Student: The site on this Nocardia acyl-CoA thioesterase combines a strand whose backbone can take hydrogen bonds with a mix of polar and nonpolar side chains. How does a 69-residue minibinder cover the greasy parts while giving the polar groups partners?

The target sequence is: MHTYEIQLRRTDIDAQQHLNNVVFAQFLDKARADLLDRHESSGAPWRVVVAGQRLSYRQPLLFRTAPVTVTSIVERIGTTSFTLAHQVRDHENLYLSATSTLVAVGACGEPGHDTTAPRPLTGSEREYLMTLAAPRA

The starting binder is: HSLSPEEAAEIARRIKEEFSRLVNAYLERGEEVTLIQNEPDVFEFYDANGNLVAILDLAGLTLRRYRRQ

Modelled complex:
């Protein structure tokens, strides 16, 4: 399981002291960037695009100085894509659960290739994603 | 005339605030909210019954709200 701490900012908060709900998507983006950066590959860039995500809000998040945590696990690994399950939470509360579908993109290994075209996951990328998968029951 | 960057940013700020207030109104009533994002700057808001309530389009600078007929 990957974990990433988010410090709330007053610029993210509405007049009612709730986190702006669009900003939650930005928190997921930051957590995903950190998750990908922890990949210990041969140094090849790992570019992904978000093909879609579903965000299920459970309760409002009020402004506070203590951070919240984004947790992420890999739910599914496809040929060019993978699915992350996220939670934004603290020790006692779940504020958001989400699923995100990500597609690997780039010209990896092929000159002149469109940098936004889907490509197969590498063996190294697949092994890394498997380390973040939920344990089998 | 096109919008200045400052004008576009202010519109985006206002519609994000309105969208977030709408979402939080549902959450404060104890209703779960689902947002679907199939494009980078577009958020579709669904209520607990799966009804589309609103679409926030930050690229087009619009917030559309849906009503039952």
């Amino acid at each position: 399981m990957h974990t990433y701490e988010i410090q709330l900012r007053r610029t993210d908060i509405d007049a009612q002291q709730h986190l702006n709900n669009v900003v939650f998507a930005q928190f997921l983006d930051k957590a995903r960037a950190d998750l990908l950066d922890r990949h210990e590959s041969s140094g090849a860039p790992w570019r992904v695009v978000v093909a879609g995500q579903r965000l299920s809000y459970r309760q409002p998040l009020l402004f506070r100085t203590a951070p919240v945590t984004v947790t992420s696990i890999v739910e599914r690994i496809g040929t060019t894509s993978f699915t992350l399950a996220h939670q934004v939470r603290d020790h006692e509360n779940l504020y958001l659960s989400a699923t995100s579908t990500l597609v690997a993109v780039g010209a990896c290994g092929e000159p002149g290739h469109d940098t936004t075209a889907p490509r197969p996951l590498t063996g190294s990328e697949r092994e890394y994603l498997m380390t973040l998968a939920a344990p089998r029951a | 005339h096109s919008l200045s960057p400052e004008e576009a940013a202010e519109i985006a700020r206002r519609i994000k605030e309105e969208f977030s207030r709408l979402v939080n109104a549902y959450l404060e009533r104890g209703e779960e909210v689902t947002l679907i994002q199939n494009e980078p700057d577009v958020f579709e808001f669904y209520d607990a019954n799966g009804n589309l309530v609103a679409i926030l389009d930050l690229a087009g600078l619009t917030l559309r709200r849906y009503r039952r007929q």

Tutor: It begins with its first strand paired to the target's strand and its first helix lying across the neighbouring side chains. All structures and binding effects here are computed, not measured. Each trial alters the best binder so far, the incumbent, and I call every residue of the enzyme a target residue.

Student: Asn24 in the binder's helix hydrogen-bonds to target Asp14, His18 and Asn21, while Val33 in its first strand pairs backbones with target Tyr57. Which way does binding move with Asn24 to His plus Val33 to Met?

Tutor: Downward, in the prediction, and no reliable bound arrangement emerges. Larger side chains may disturb either site, but the two effects cannot be separated.

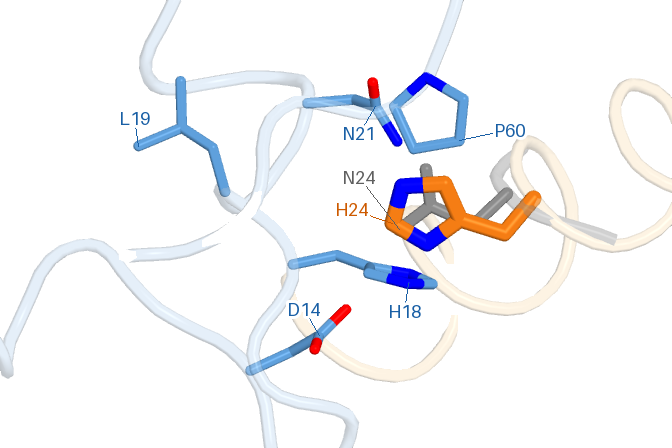
Asn24 to His near target Asp14, His18 and Asn21, with the old side chain gray, the new one orange and target residues blue. Each close-up shows one of several predicted models, with close polar atoms joined by dashes; the discussion ignores those that don't recur across predictions.

Student: Gln37, further along that strand, meets target Gln53 through backbone pairing, a side-chain hydrogen bond and packing. Does Gln37 to Phe enhance binding?

Tutor: No, predicted binding is diminished, and the binder's placement is uncertain. The ring cannot make the amide's hydrogen bond and may be too bulky here.

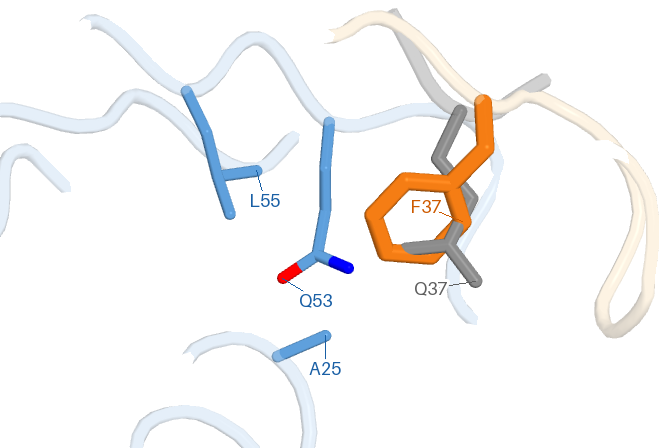
Gln37 to Phe, with target Ala25, Gln53 and Leu55.

Student: Val23 in the helix rests against target Asn21. With Val23 to Ile, would binding get stronger?

Tutor: Yes, it is predicted to, and this becomes the incumbent. Ile23 touches the same residue, while binder Glu28 loses its hydrogen bond to target His18. The extra carbon may fill space better, though the contacts do not explain the gain.

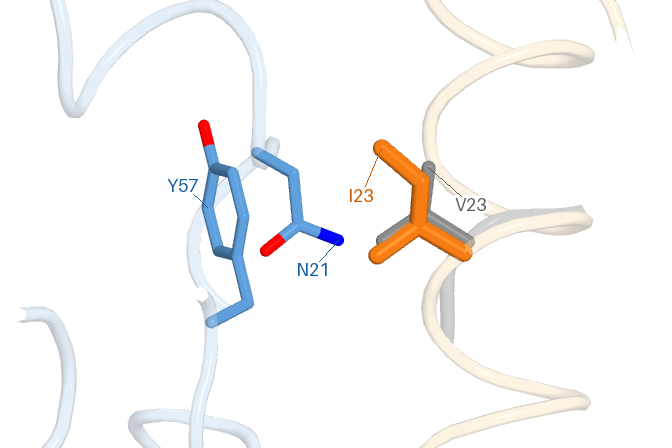
Val23 to Ile, with target Asn21 and Tyr57.

Student: Is Gln37 to Pro, at the position paired with target Gln53, likely to be harmful?

Tutor: Yes, the predicted harm is large, and no dependable complex forms. Proline lacks a backbone NH and restricts the chain's shape, so it probably disrupts the strand pairing.

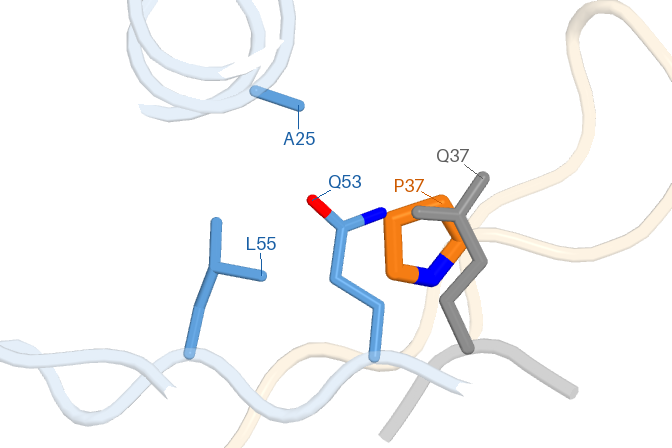
Gln37 to Pro, with target Ala25, Gln53 and Leu55.

Student: Phe43, on the binder's second strand, lies against target Val22 and Ala25. Where does Phe43 to Ile take binding?

Tutor: Predicted binding deteriorates, with no clear docking. Isoleucine is also hydrophobic, but may lack the reach and breadth to cover those small side chains.

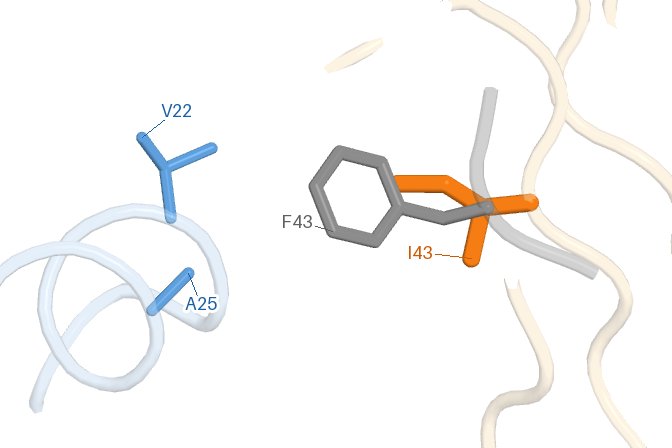
Phe43 to Ile, with target Val22 and Ala25.

Student: Glu28, late in the helix, now only grazes target His18. Is binding enhanced by Glu28 to Tyr?

Tutor: Yes, greatly enhanced in the prediction, so Tyr28 joins Ile23 in the incumbent. It hydrogen-bonds to target His18 and packs against both that residue and target Pro60, which binder Asn24 now touches too. Tyrosine probably suits these loops because it offers a polar group together with a flat face for packing against other rings.

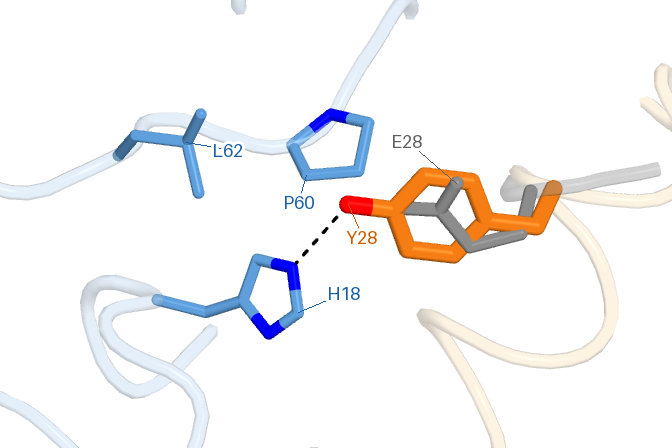
Glu28 to Tyr, with target His18, Pro60 and Leu62.

Student: Its helix neighbour Leu27 nestles against target Tyr57, Gln59 and Pro60. Would Leu27 to Val together with Tyr28 to Glu strengthen binding?

Tutor: No, it is expected to weaken sharply, and the bound geometry is unresolved. Undoing the tyrosine's gain could account for much of that, so the cost of the shorter valine is unknown.

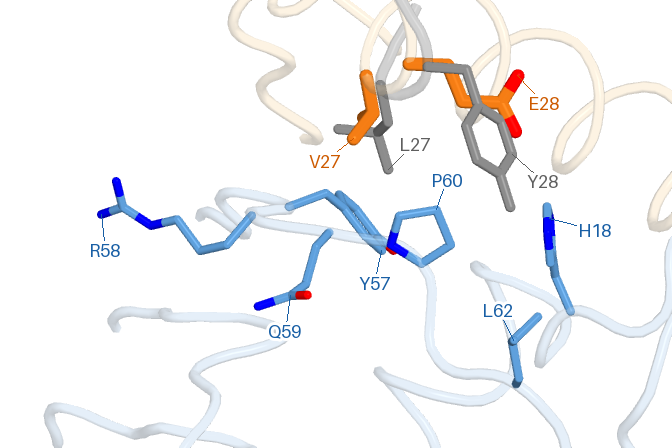
Leu27 to Val and Tyr28 to Glu, with target His18, Tyr57, Gln59 and Pro60.

Student: Lys16 in the helix touches target Val22 and makes a backbone hydrogen bond to target Asn20. Is Lys16 to Tyr likely to hurt, combined with Gln37 to Leu opposite target Gln53?

Tutor: Yes, the pair is predicted to be very harmful, leaving no trustworthy placement. Tyrosine adds bulk and leucine removes a polar group, but either could be responsible.

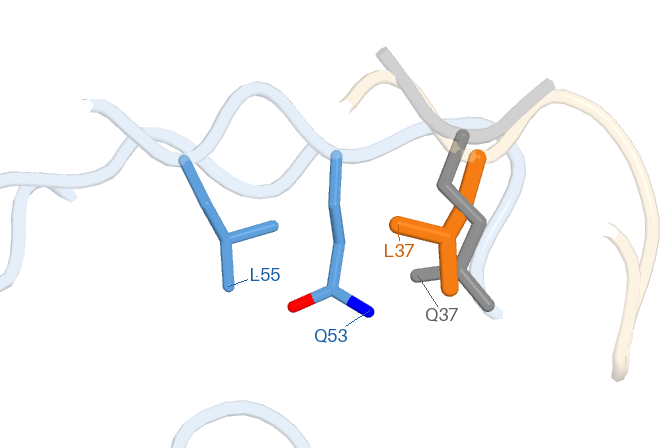
Gln37 to Leu, with target Gln53 and Leu55.

Student: Also in the helix, Phe19 contacts target Val22, and Arg21 brushes target Gln16. In which direction do Phe19 to Leu and Arg21 to Pro send binding?

Tutor: Steeply downward, as modelled. Neither new residue keeps a stable contact. Binder Glu32 gains a salt bridge to target Arg58 and Ile23 reaches target Tyr57, but binder Lys16, Asn24 and Val33 lose packing. Proline may distort the helix, and losing the aromatic ring may add to the damage.

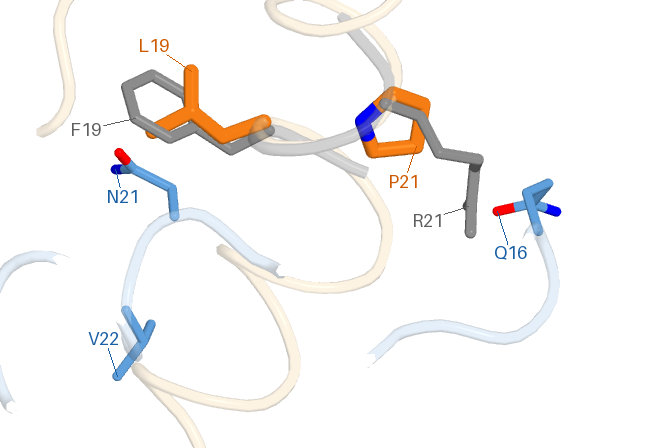
Phe19 to Leu and Arg21 to Pro, with target Gln16, Asn21 and Val22.

Student: The helix's Ser20 sits against target Asn20 and hydrogen-bonds to both backbone and side chain of target Asn21. Binder Glu17 scarcely reaches target Asn20. Do Glu17 to Leu and Ser20 to Gln enhance binding?

Tutor: No, computed binding is much diminished. Leu17 finds no lasting partner, and Gln20 bonds to target Asn20 in place of Asn21. The binder shifts, and its Lys16 and Phe19 leave target Val22. The longer glutamine may displace the helix, although its effect is not isolated.

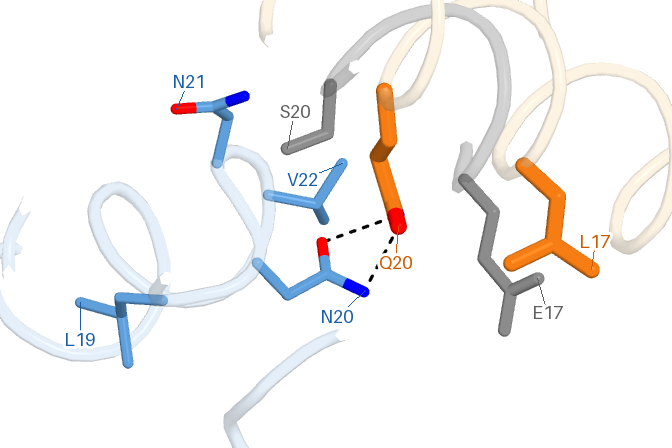
Ser20 to Gln and Glu17 to Leu, with target Asn20, Asn21 and Val22.

Student: If the binder carried Leu27 to Ala, facing target Tyr57, Gln59 and Pro60, would it bind more strongly?

Tutor: No, far more weakly by prediction, with no settled docking. A lone methyl group probably leaves empty the space that leucine fills.

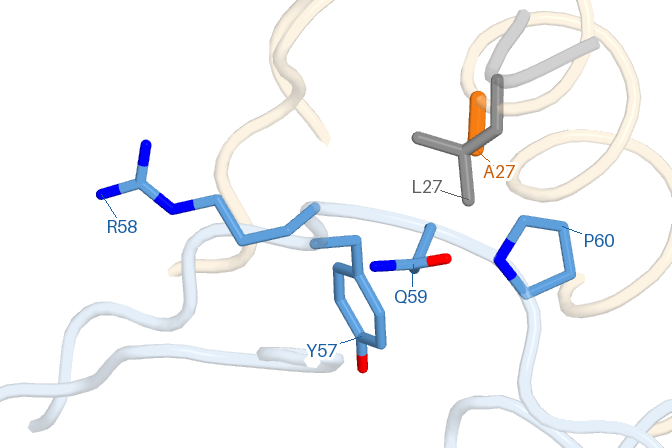
Leu27 to Ala, with target Tyr57, Gln59 and Pro60.

Student: Ile36 in the first strand leans on target Arg54. Is Ile36 to Thr likely to be harmful alongside Leu27 to Pro?

Tutor: Yes, severely so in the prediction, and the complex is poorly defined. Proline probably sacrifices leucine's packing and strains the helix, while threonine's share remains unknown.

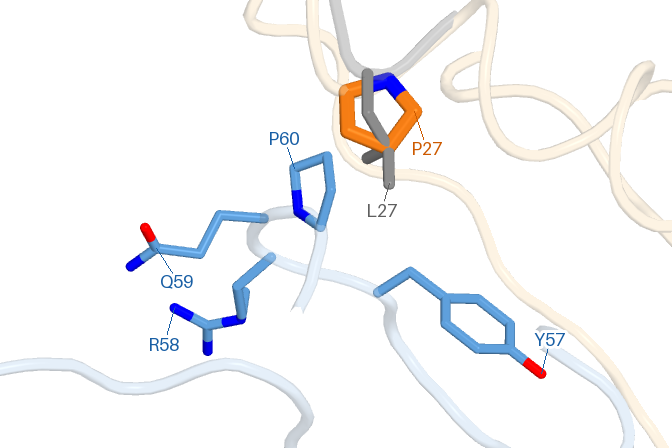
Leu27 to Pro, with target Tyr57, Gln59 and Pro60.

Student: Which way does binding go with Leu27 to Trp, at that same patch around target Tyr57?

Tutor: Predicted binding falls a long way, again without a convincing placement. Since alanine also fares badly, I infer that the patch selects for size and shape as well as hydrophobicity.

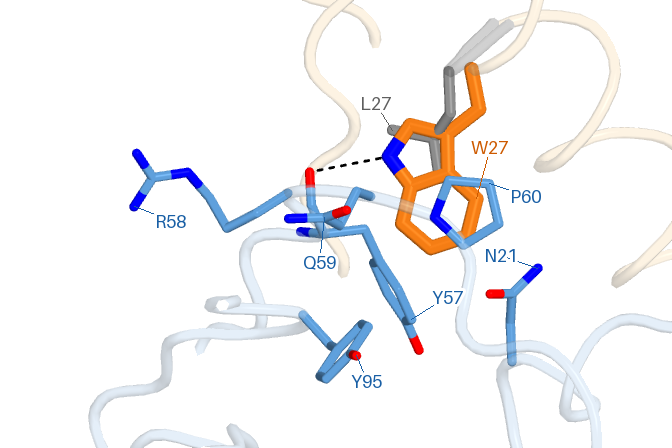
Leu27 to Trp, with target Asn21, Tyr57, Gln59, Pro60 and Tyr95.

Student: Does Ser20 to His enhance binding, where serine meets target Asn20 and Asn21?

Tutor: No, modelled binding is diminished. His20 keeps the hydrogen bonds to target Asn21 and adds one to target Asp14, yet binder Lys16, Asn24 and Phe43 lose packing against target Val22, Pro60 and Ala25, respectively. Making room for the ring seems to cost more than the new bond repays.

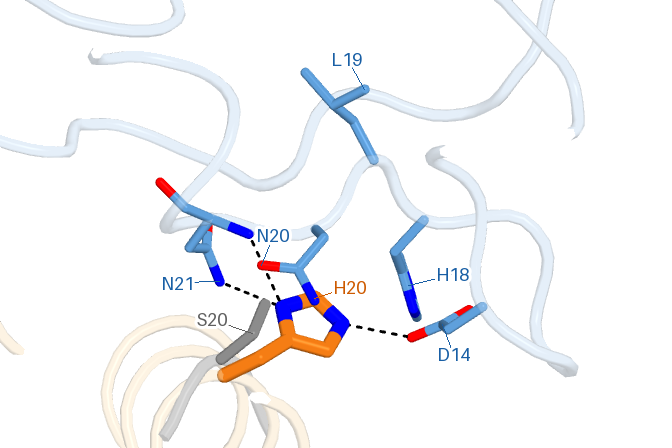
Ser20 to His, with target Asp14, Asn20 and Asn21.

Student: In the first strand, Leu35 pairs backbones with target Leu55 and touches both it and target Tyr57, while Gln37 still bonds to target Gln53. Would Leu35 to Val with Gln37 to Ile strengthen binding?

Tutor: Yes, it is predicted to, and both enter the incumbent. The backbone pairing survives. Val35 still touches target Tyr57, while Ile37 gives up the side-chain hydrogen bond and takes over the packing against target Leu55. Binder Ile23 also reaches target Tyr57. Valine and isoleucine branch at the beta carbon, which favors strands and may help here, but neither earns the credit alone.

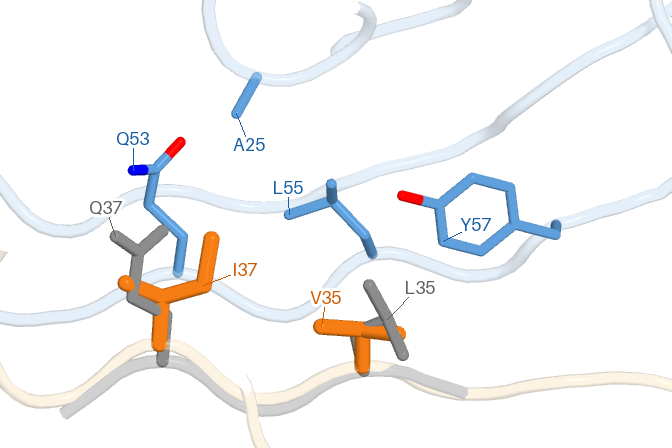
Leu35 to Val and Gln37 to Ile, with target Gln53, Leu55 and Tyr57.

Student: Is Leu27 to His likely to do harm, given leucine's contacts with target Tyr57, Gln59 and Pro60?

Tutor: Yes, a large loss is predicted. His27 hydrogen-bonds to the backbone of target Tyr57 and packs along target Tyr57, Arg58 and Gln59, but neither it nor binder Asn24 packs against target Pro60. A polar bond apparently cannot replace leucine's nonpolar fit.

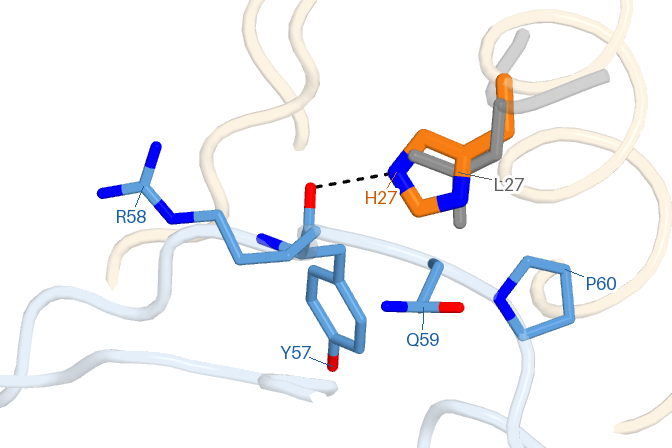
Leu27 to His, with target Tyr57, Arg58, Gln59 and Pro60.

Student: Ile37 now lies against target Gln53 and Leu55. What direction does binding take with Ile37 to Phe?

Tutor: Sharply downward, by prediction. Phe37 keeps the pairing and packing with target Gln53 but loses target Leu55. Phenylalanine has now done worse than both glutamine and isoleucine, suggesting that its rigid ring fits poorly here.

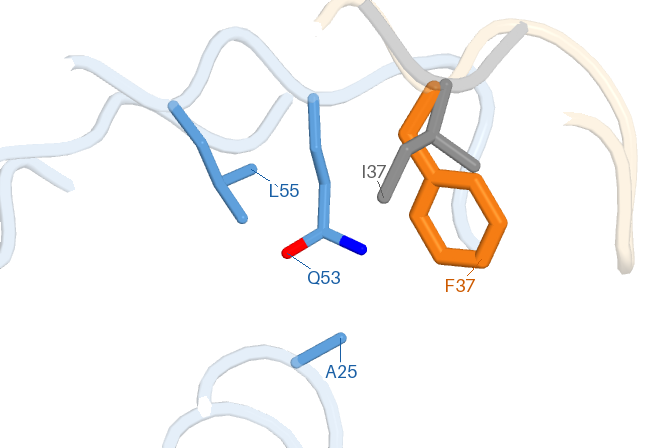
Ile37 to Phe, with target Ala25, Gln53 and Leu55.

Student: Lys16 rests on target Val22. Is binding enhanced by Lys16 to Ala?

Tutor: No, predicted binding is essentially unaltered, so the incumbent keeps lysine. Ala16 only skims target Asn20 and Val22, which suggests that lysine's length and charge contribute little.

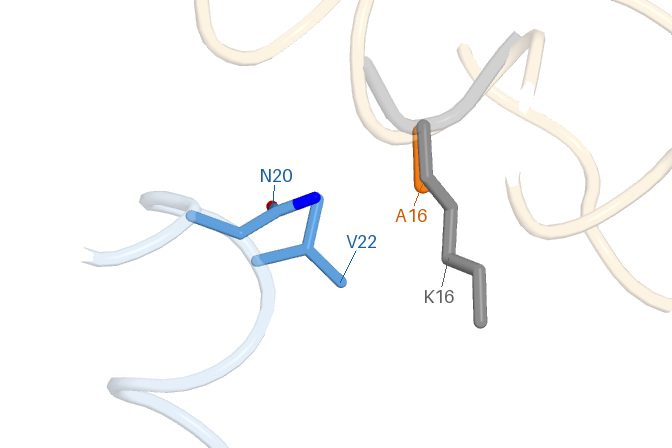
Lys16 to Ala, with target Asn20 and Val22.

Student: Which design comes out best overall?

Tutor: The one carrying Val23 to Ile, Glu28 to Tyr, Leu35 to Val and Gln37 to Ile. It is predicted to bind far better than the start, and its interface is modelled with confidence.

Its sequence is: HSLSPEEAAEIARRIKEEFSRLINAYLYRGEEVTVIINEPDVFEFYDANGNLVAILDLAGLTLRRYRRQ

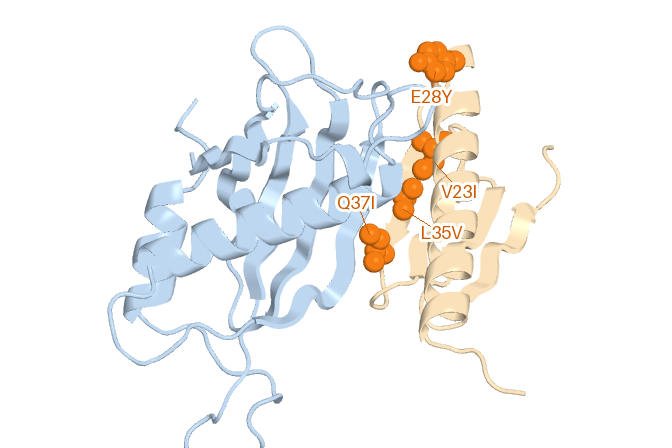
The whole final complex, with the target pale blue, the binder pale orange and side chains that differ from the start as orange spheres.

Student: What does this target want from a binder, then?

Tutor: The predictions favor a strand whose positions 33, 35 and 37 pair with the backbone of target Tyr57, Leu55 and Gln53. Beta-branched hydrophobic residues serve well there, though Val35 and Ile37 are supported only as a pair. On the second strand, they prefer Phe43 to isoleucine for covering target Val22 and Ala25.

Along the helix, they favor small, polar Ser20 and the amide of Asn24 bonding to target Asn21, with Ile23 packed alongside. They strongly favor a medium-sized nonpolar Leu27 against target Tyr57, Gln59 and Pro60, and an aromatic, hydrogen-bonding Tyr28 against target His18 and Pro60. Position 16 tolerates alanine.

They disfavor proline in the contacting helix or strand, larger residues at 20, phenylalanine at 37, and smaller, bulkier or polar substitutes at 27. At positions 20 and 27, an added hydrogen bond comes with lost packing and weaker predicted binding, so the predictions favor keeping the close fit.